The target was a carboxypeptidase-like regulatory domain-containing protein from Reyranella.

Target sequence: MIWTLLASMVLPFLPIGGASAANEPVTGVDVLIRSKTDGRVIVETITDRRGAFVVREMRPGLYSIEAGAKLPLALLKRSEGWGIALVPVSAKLANPQRHRARPTSRGMQVDIVVPEGETTSYTVIVTD

Starting minibinder sequence: SEAERVFRKLMALPDPAVRERFAARIRAFFGEPGPSTPDQELERLKEMPPRELRRFEEDLDLAA

Folding the sequences together gives this model.
Amino acid sequence: MIWTLLASMVLPFLPIGGASAANEPVTGVDVLIRSKTDGRVIVETITDRRGAFVVREMRPGLYSIEAGAKLPLALLKRSEGWGIALVPVSAKLANPQRHRARPTSRGMQVDIVVPEGETTSYTVIVTD
Amino acid sequence: SEAERVFRKLMALPDPAVRERFAARIRAFFGEPGPSTPDQELERLKEMPPRELRRFEEDLDLAA
């Protein structure tokens, strides 16, 4: 019962995302997550029908998320204004993050921080 | 049908790499990994929700 009330309070934050065009999922886009510490790719995947994928057990640290590097050139402009959200799989592990992706010559990129403390799993969502 | 029109646009794309990106988008939408035949792609387009199919077609038109 208490969790239902907390979930209801969280939902208003999603509709308030008017500062981003985050209402529509970006499906079928390639996403690459790289550790900025050593440059190693930790995830290379494609977004599902929700514009999403799950990344498990990210260690604390700095990462880059690159979306749309394989987009046809004619579609690269669509990536301008994409948002990337990281929603912890468990609310007890970490707070959600929201980022506005920055254009690059290879699509869109955002740098993120996985907070110190413990390994965190995220649902990553790309929206437009 | 609308799906058949979209499929013809997909097959008519001149660049195979671009065509493969759209094929991968279909697979990702249905959560079905691995390569697909043209017949499977058409059947999946027929099952795609109308809103998503229209967006797919808009993107195809831009890529053509």

Every structure and binding outcome described here came from computation, not from experimental measurement.

The first mutant carried V18R, in the binder's helix 2, where valine had rested against the target's P72. It came out far behind the starting design in the prediction. The model could not place it reliably on the target, so there were no new contacts to read. A long, charged arginine was probably a poor substitute for a compact hydrophobic group beside a proline ring.

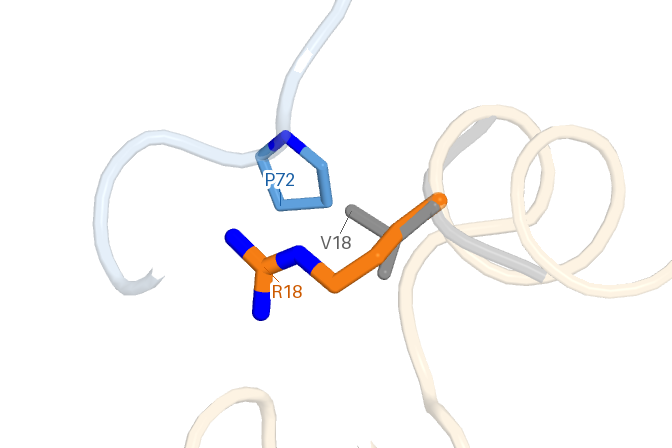
V18R near the target's P72, with the mutant laid onto the earlier pose; the old side chain is gray, the new one orange and the target's residues blue. In every panel, a dashed line is a polar contact in that particular model; some don't hold up in repeat predictions, and the text doesn't count them.

The next mutant combined F29Y in helix 2 with R51Q in helix 4. F29 had lain against the target's R49, and R51 had formed a salt bridge with the target's E24. The predicted effect was strongly negative, and no dependable binding arrangement emerged. Removing the charge pair was a plausible cause, but its effect could not be separated from that of the added hydroxyl.

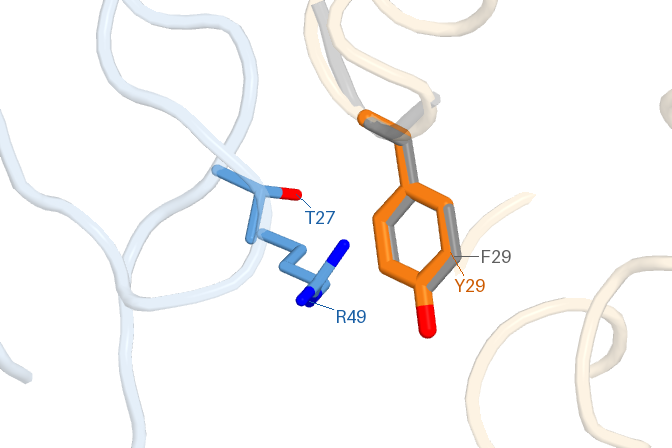
F29Y overlaid on the earlier pose, beside the target's T27 and R49.

F22Y added a hydroxyl to a helix 2 ring that had only grazed the target's P72 and L75. By the model, this mutant was far less likely to bind, and its position on the target was uncertain. The hydroxyl may have been forced into nonpolar surroundings without a hydrogen-bonding partner, either at the interface or within the binder.

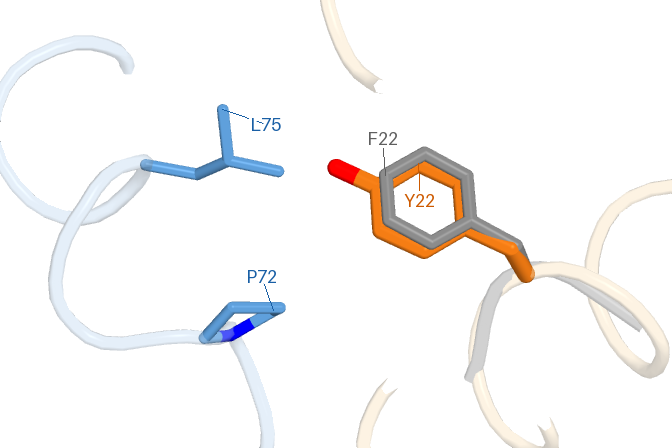
F22Y superimposed on the earlier pose, with the target's P72 and L75.

In helix 4, A63T replaced an alanine that had made only glancing contact with the target's A74. The change was predicted to improve binding, and the mutant became the running best. T63 reached the target's P72 and L75, suggesting that the larger, branched side chain filled space that alanine had left open. Elsewhere, the binder's R55 gained a hydrogen bond to the backbone of the target's P25, while the binder's E52 lost one to the target's T27.

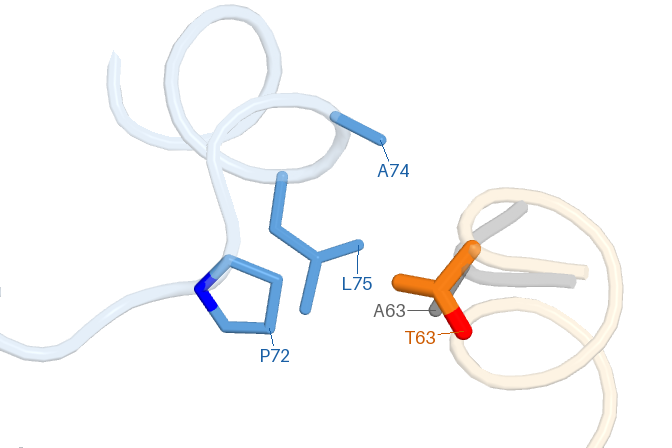
A63T among the target's P72, A74 and L75.

On this new background, R25K exchanged one positive side chain for another in helix 2, where arginine had lain over the target's G28. The mutant fell far behind in the prediction and could not be placed with confidence. Charge alone was apparently insufficient here. Glycine leaves the backbone exposed, and arginine's flat guanidinium group may have covered that surface in a way lysine could not.

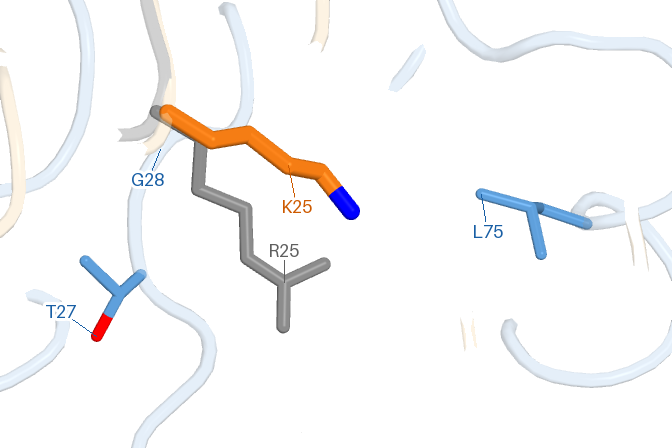
R25K laid onto the earlier pose, near the target's T27, G28 and L75.

R21M altered a helix 2 arginine that, in the running best, formed a salt bridge with the target's D30 and leaned on its K70. It was predicted to impair binding severely. Methionine contacted the target's K70, L71 and P72, but the salt bridge was gone, as was the hydrogen bond from the binder's R55 to the target's P25. The added nonpolar contact seemed not to repay the loss of a positive charge near D30.

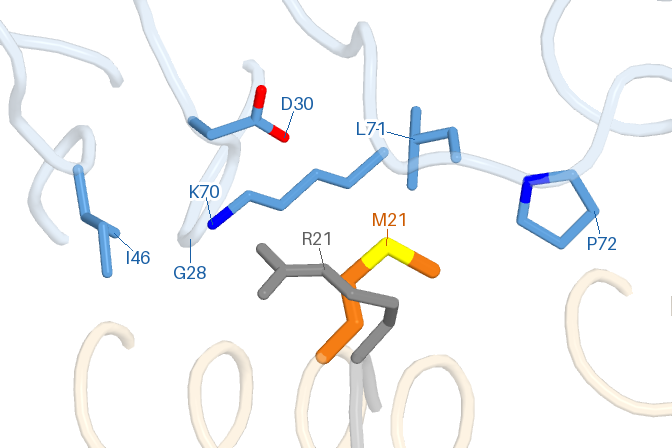
R21M with the target's D30, K70, L71 and P72 among the surrounding residues.

A28P and R55I were made together. The binder's A28 had touched the target's I46, while R55 had paired with the target's E24 and donated a hydrogen bond to its P25 backbone. The model rated the mutant much less likely to bind and found no reliable placement for it. Proline could have distorted helix 2, and isoleucine could make neither of arginine's polar interactions, so either change might have been responsible.

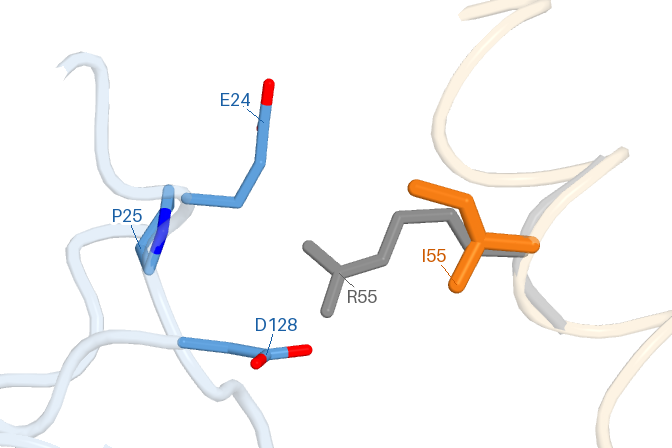
R55I overlaid on the earlier pose, with the target's E24, P25 and D128.

R55M changed the same helix 4 arginine on its own, again removing the partner of the target's E24 and P25. The predicted effect was large and negative, with no trustworthy complex to inspect. Methionine is long and flexible but uncharged, so the result suggested that this position needed a positive group facing the glutamate.

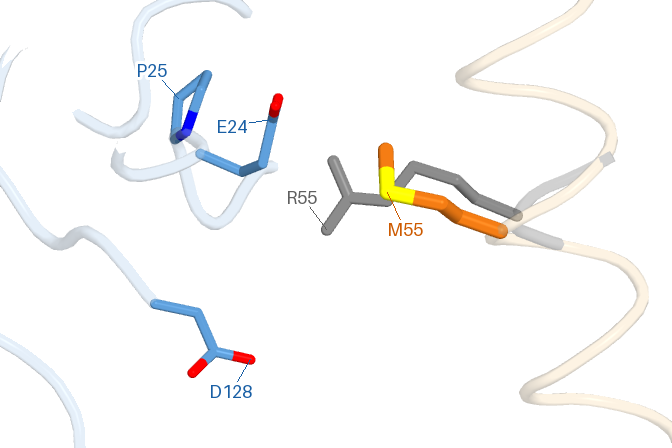
R55M near the target's E24, P25 and D128.

Another mutant joined F29W with E41L. F29 had contacted the target's T27 and R49, whereas E41, in helix 3, had no consistent contact with the target. The pair came out about level in the prediction, and neither change was kept. W29 met the same two target residues, L41 made no lasting contact, and the binder's R55 lost its hydrogen bond to the target's P25. The site appeared to have room for a larger ring.

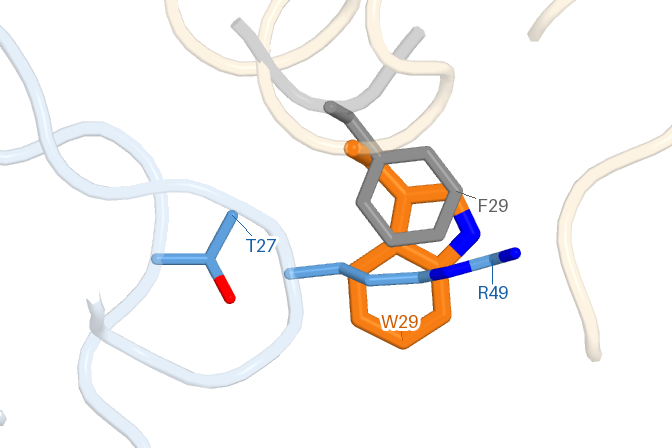
F29W beside the target's T27 and R49.

E41L was then paired with T63A. E41 had no regular partner on the target, but T63 had been seated against the target's P72 and L75. This mutant came out behind the running best in the prediction. A63 merely brushed the target's A74, and L41 again made no steady contact. The loss of threonine was the likelier cause, since introducing it alone had helped.

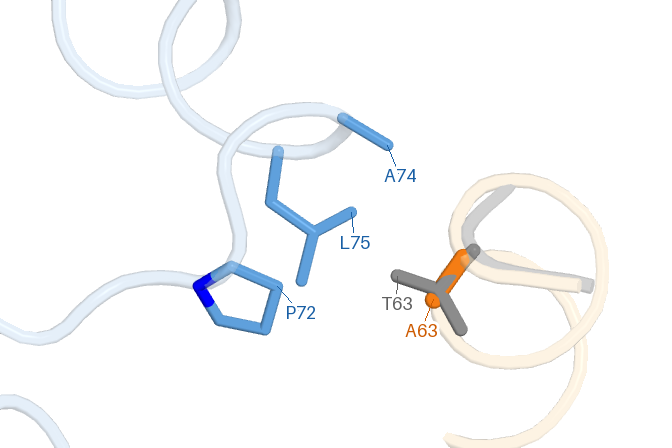
T63A with the target's P72, A74 and L75.

L62Q put an amide in place of a helix 4 leucine that had nestled against the target's L75 and R78. Binding was predicted to be greatly impaired, and the model did not settle on a convincing complex. Leucine can associate with both another leucine and the hydrocarbon stem of an arginine, and glutamine was probably too polar for that role.

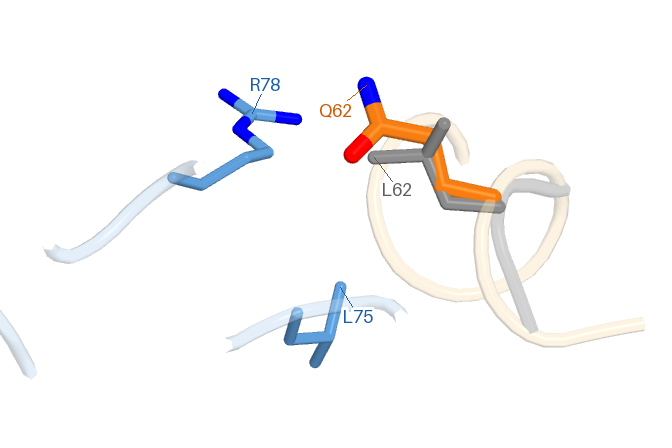
L62Q superimposed on the earlier pose, next to the target's L75 and R78.

The next mutant carried F29W and R55K. F29 had rested on the target's T27 and R49, and R55 had engaged the target's E24 and the backbone of its P25. The mutant came out ahead in the prediction, so both changes joined T63 in the running best. W29 lay against R49, and K55 kept the salt bridge to E24 without the backbone hydrogen bond. The binder's T63 lost contact with the target's L75. Neither change could be credited alone, but the result fitted the idea that charge mattered more at position 55 than the bond to P25.

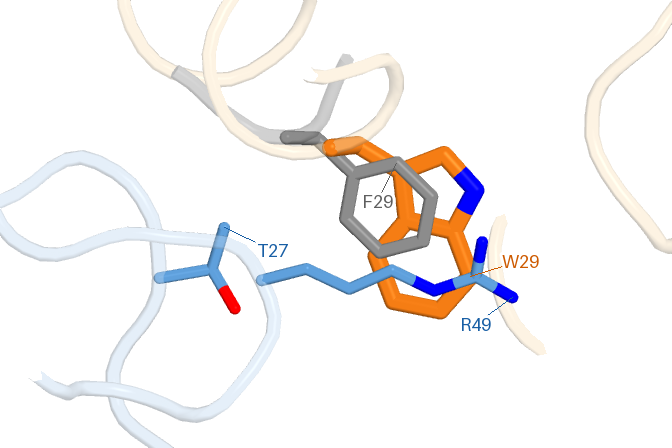
F29W, made together with R55K, near the target's T27 and R49.

A24I enlarged a helix 2 alanine that had scarcely reached the target's G28. The predicted effect was strongly positive, and the mutant became the running best. I24 fitted against both G28 and I46 of the target, probably filling a gap over the glycine with hydrophobic surface. In addition, the binder's R21 gained contact with the target's P72, and the binder's T63 regained contact with the target's L75.

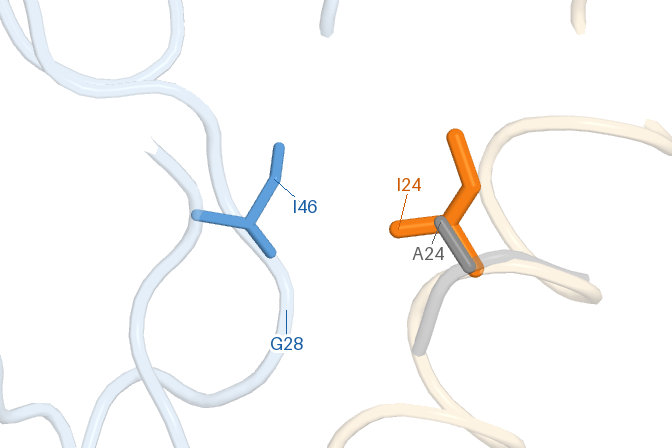
A24I beside the target's G28 and I46.

L62I substituted an isomer for the leucine that sat against the target's L75 and R78. Predicted binding was essentially unchanged, and leucine was retained. I62 kept both contacts and added the target's A74, while the neighboring binder residue T63 lost its contact with L75. Taken with L62Q, this suggested that hydrophobic character mattered more here than the exact branching.

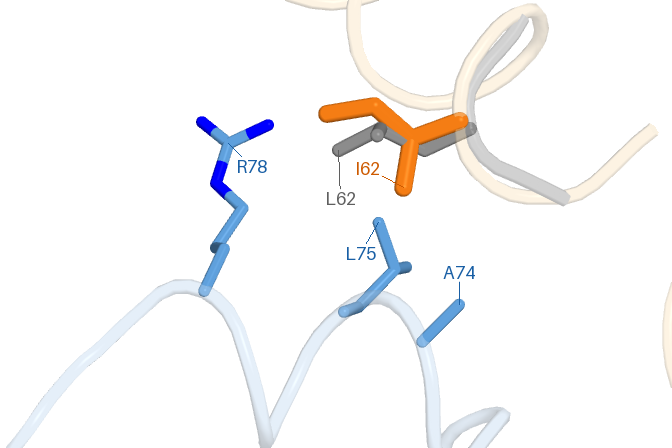
L62I among the target's A74, L75 and R78.

T63V replaced a hydroxyl with a methyl group on the residue that met the target's P72 and L75. By the model, the mutant was less likely to bind. Valine touched the same two residues, while the binder's R21 left P72 and formed a salt bridge with the target's D30. These contacts did not clearly explain the result, although threonine's hydroxyl seemed to offer something beyond shape.

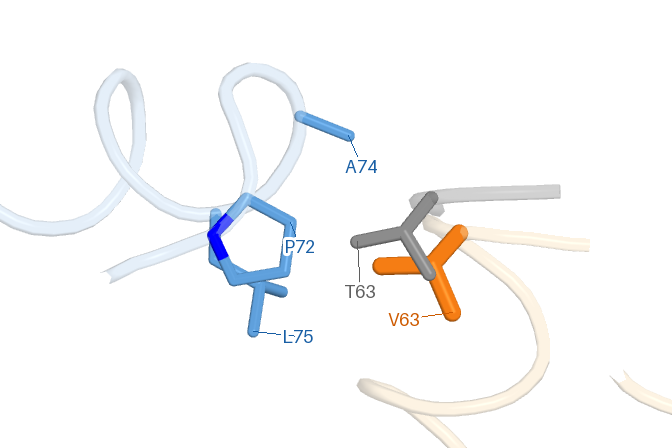
T63V near the target's P72, A74 and L75.

W29Y was combined with T63A. W29 had lain against the target's T27 and R49, and T63 against its P72 and L75. Together the changes were predicted to impair binding. Y29 preserved both contacts and added a hydrogen bond to R49, and the binder's R21 paired with the target's D30, but A63 only skimmed the target's A74. The shortened side chain at position 63 could have accounted for the decline, leaving tyrosine's own effect unresolved.

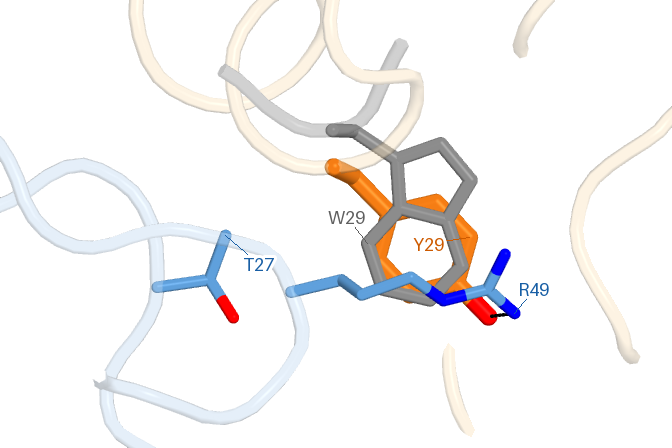
W29Y beside the target's T27 and R49.

R25N shortened and neutralized an arginine that now made only faint contact with the target's T27 and G28. The mutant came out far behind in the prediction. N25 formed a hydrogen bond with T27, but the binder shifted on the target, its R21 losing the target's P72 and its T63 losing the target's L75. As with R25K, the result implied that arginine helped to hold the overall arrangement, though its sparse contacts did not show how.

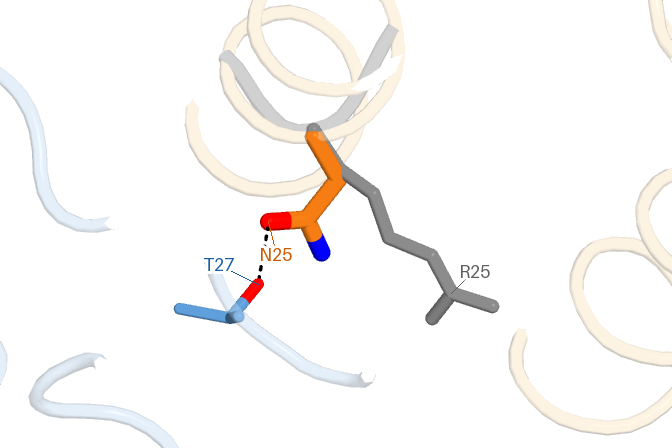
R25N at the target's T27, with the earlier binder laid onto the new pose.

I24M placed an unbranched side chain where isoleucine had covered the target's G28 and I46. The model judged this mutant far less likely to bind. M24 kept I46 but lost G28, and the binder's R21 traded its contact with the target's P72 for a salt bridge to the target's D30. Hydrophobicity alone was apparently not enough, and isoleucine's bulk close to the backbone probably matched the surface over the glycine more closely.

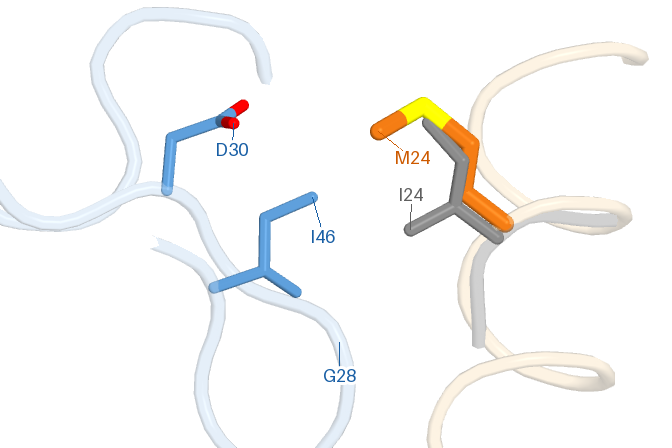
I24M with the target's G28, D30 and I46.

A28S added a hydroxyl to a helix 2 alanine that lightly touched the target's T27, G28 and the stretch from I46 to R49. The predicted effect was negative. Serine made the same faint contacts, so they offered no explanation. Its hydroxyl may have been costly to bury, or its lower helix propensity may have weakened helix 2.

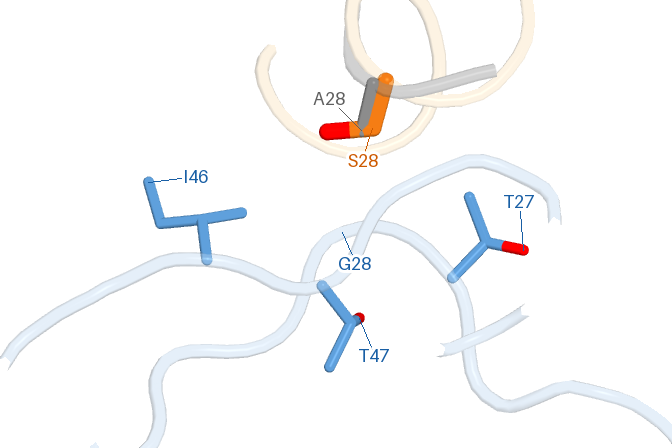
A28S near the target's T27, G28, I46 and T47.

The best design overall carried A24I, F29W, R55K and A63T. It came out far ahead of the starting design in the prediction, and its interface was modelled with confidence.

Final minibinder sequence: SEAERVFRKLMALPDPAVRERFAIRIRAWFGEPGPSTPDQELERLKEMPPRELRKFEEDLDLTA

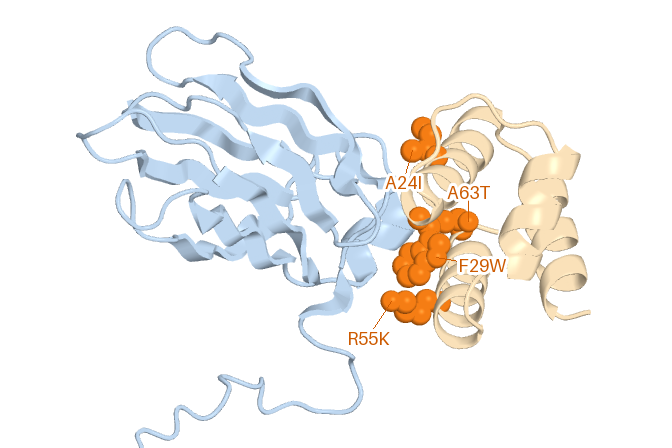
The whole final complex, with the target pale blue, the binder pale orange and the side chains that differ from the start as orange spheres.

The predictions favored a binder that met this target with helices 2 and 4. On helix 2, they favored a branched hydrophobic isoleucine at position 24, over the target's G28 and I46, and a compact valine at 18, against the target's P72. Arginine was preferred at 21, near the target's D30, K70 and P72, and also at 25. Position 28 did best as a small alanine, and position 29 held an aromatic ring against the target's T27 and R49.

On helix 4, the favored design offered positive charges at 51 and 55 to the target's E24, with lysine sufficient at 55, and paired D59 with the target's R78. Position 51 was never changed alone, however, and 59 was never changed at all. Leucine or isoleucine at 62 and threonine at 63 suited the target's nonpolar patch around P72 and L75.

The predictions argued against neutralizing positions 21 or 55, replacing R25, adding polar groups at 18, 22, 28 or 62, and exchanging I24 or T63 even for side chains of similar size. A new hydrogen bond or salt bridge did not ensure better predicted binding, and residues with little direct contact, such as the binder's F22 and R25, were not necessarily free to change.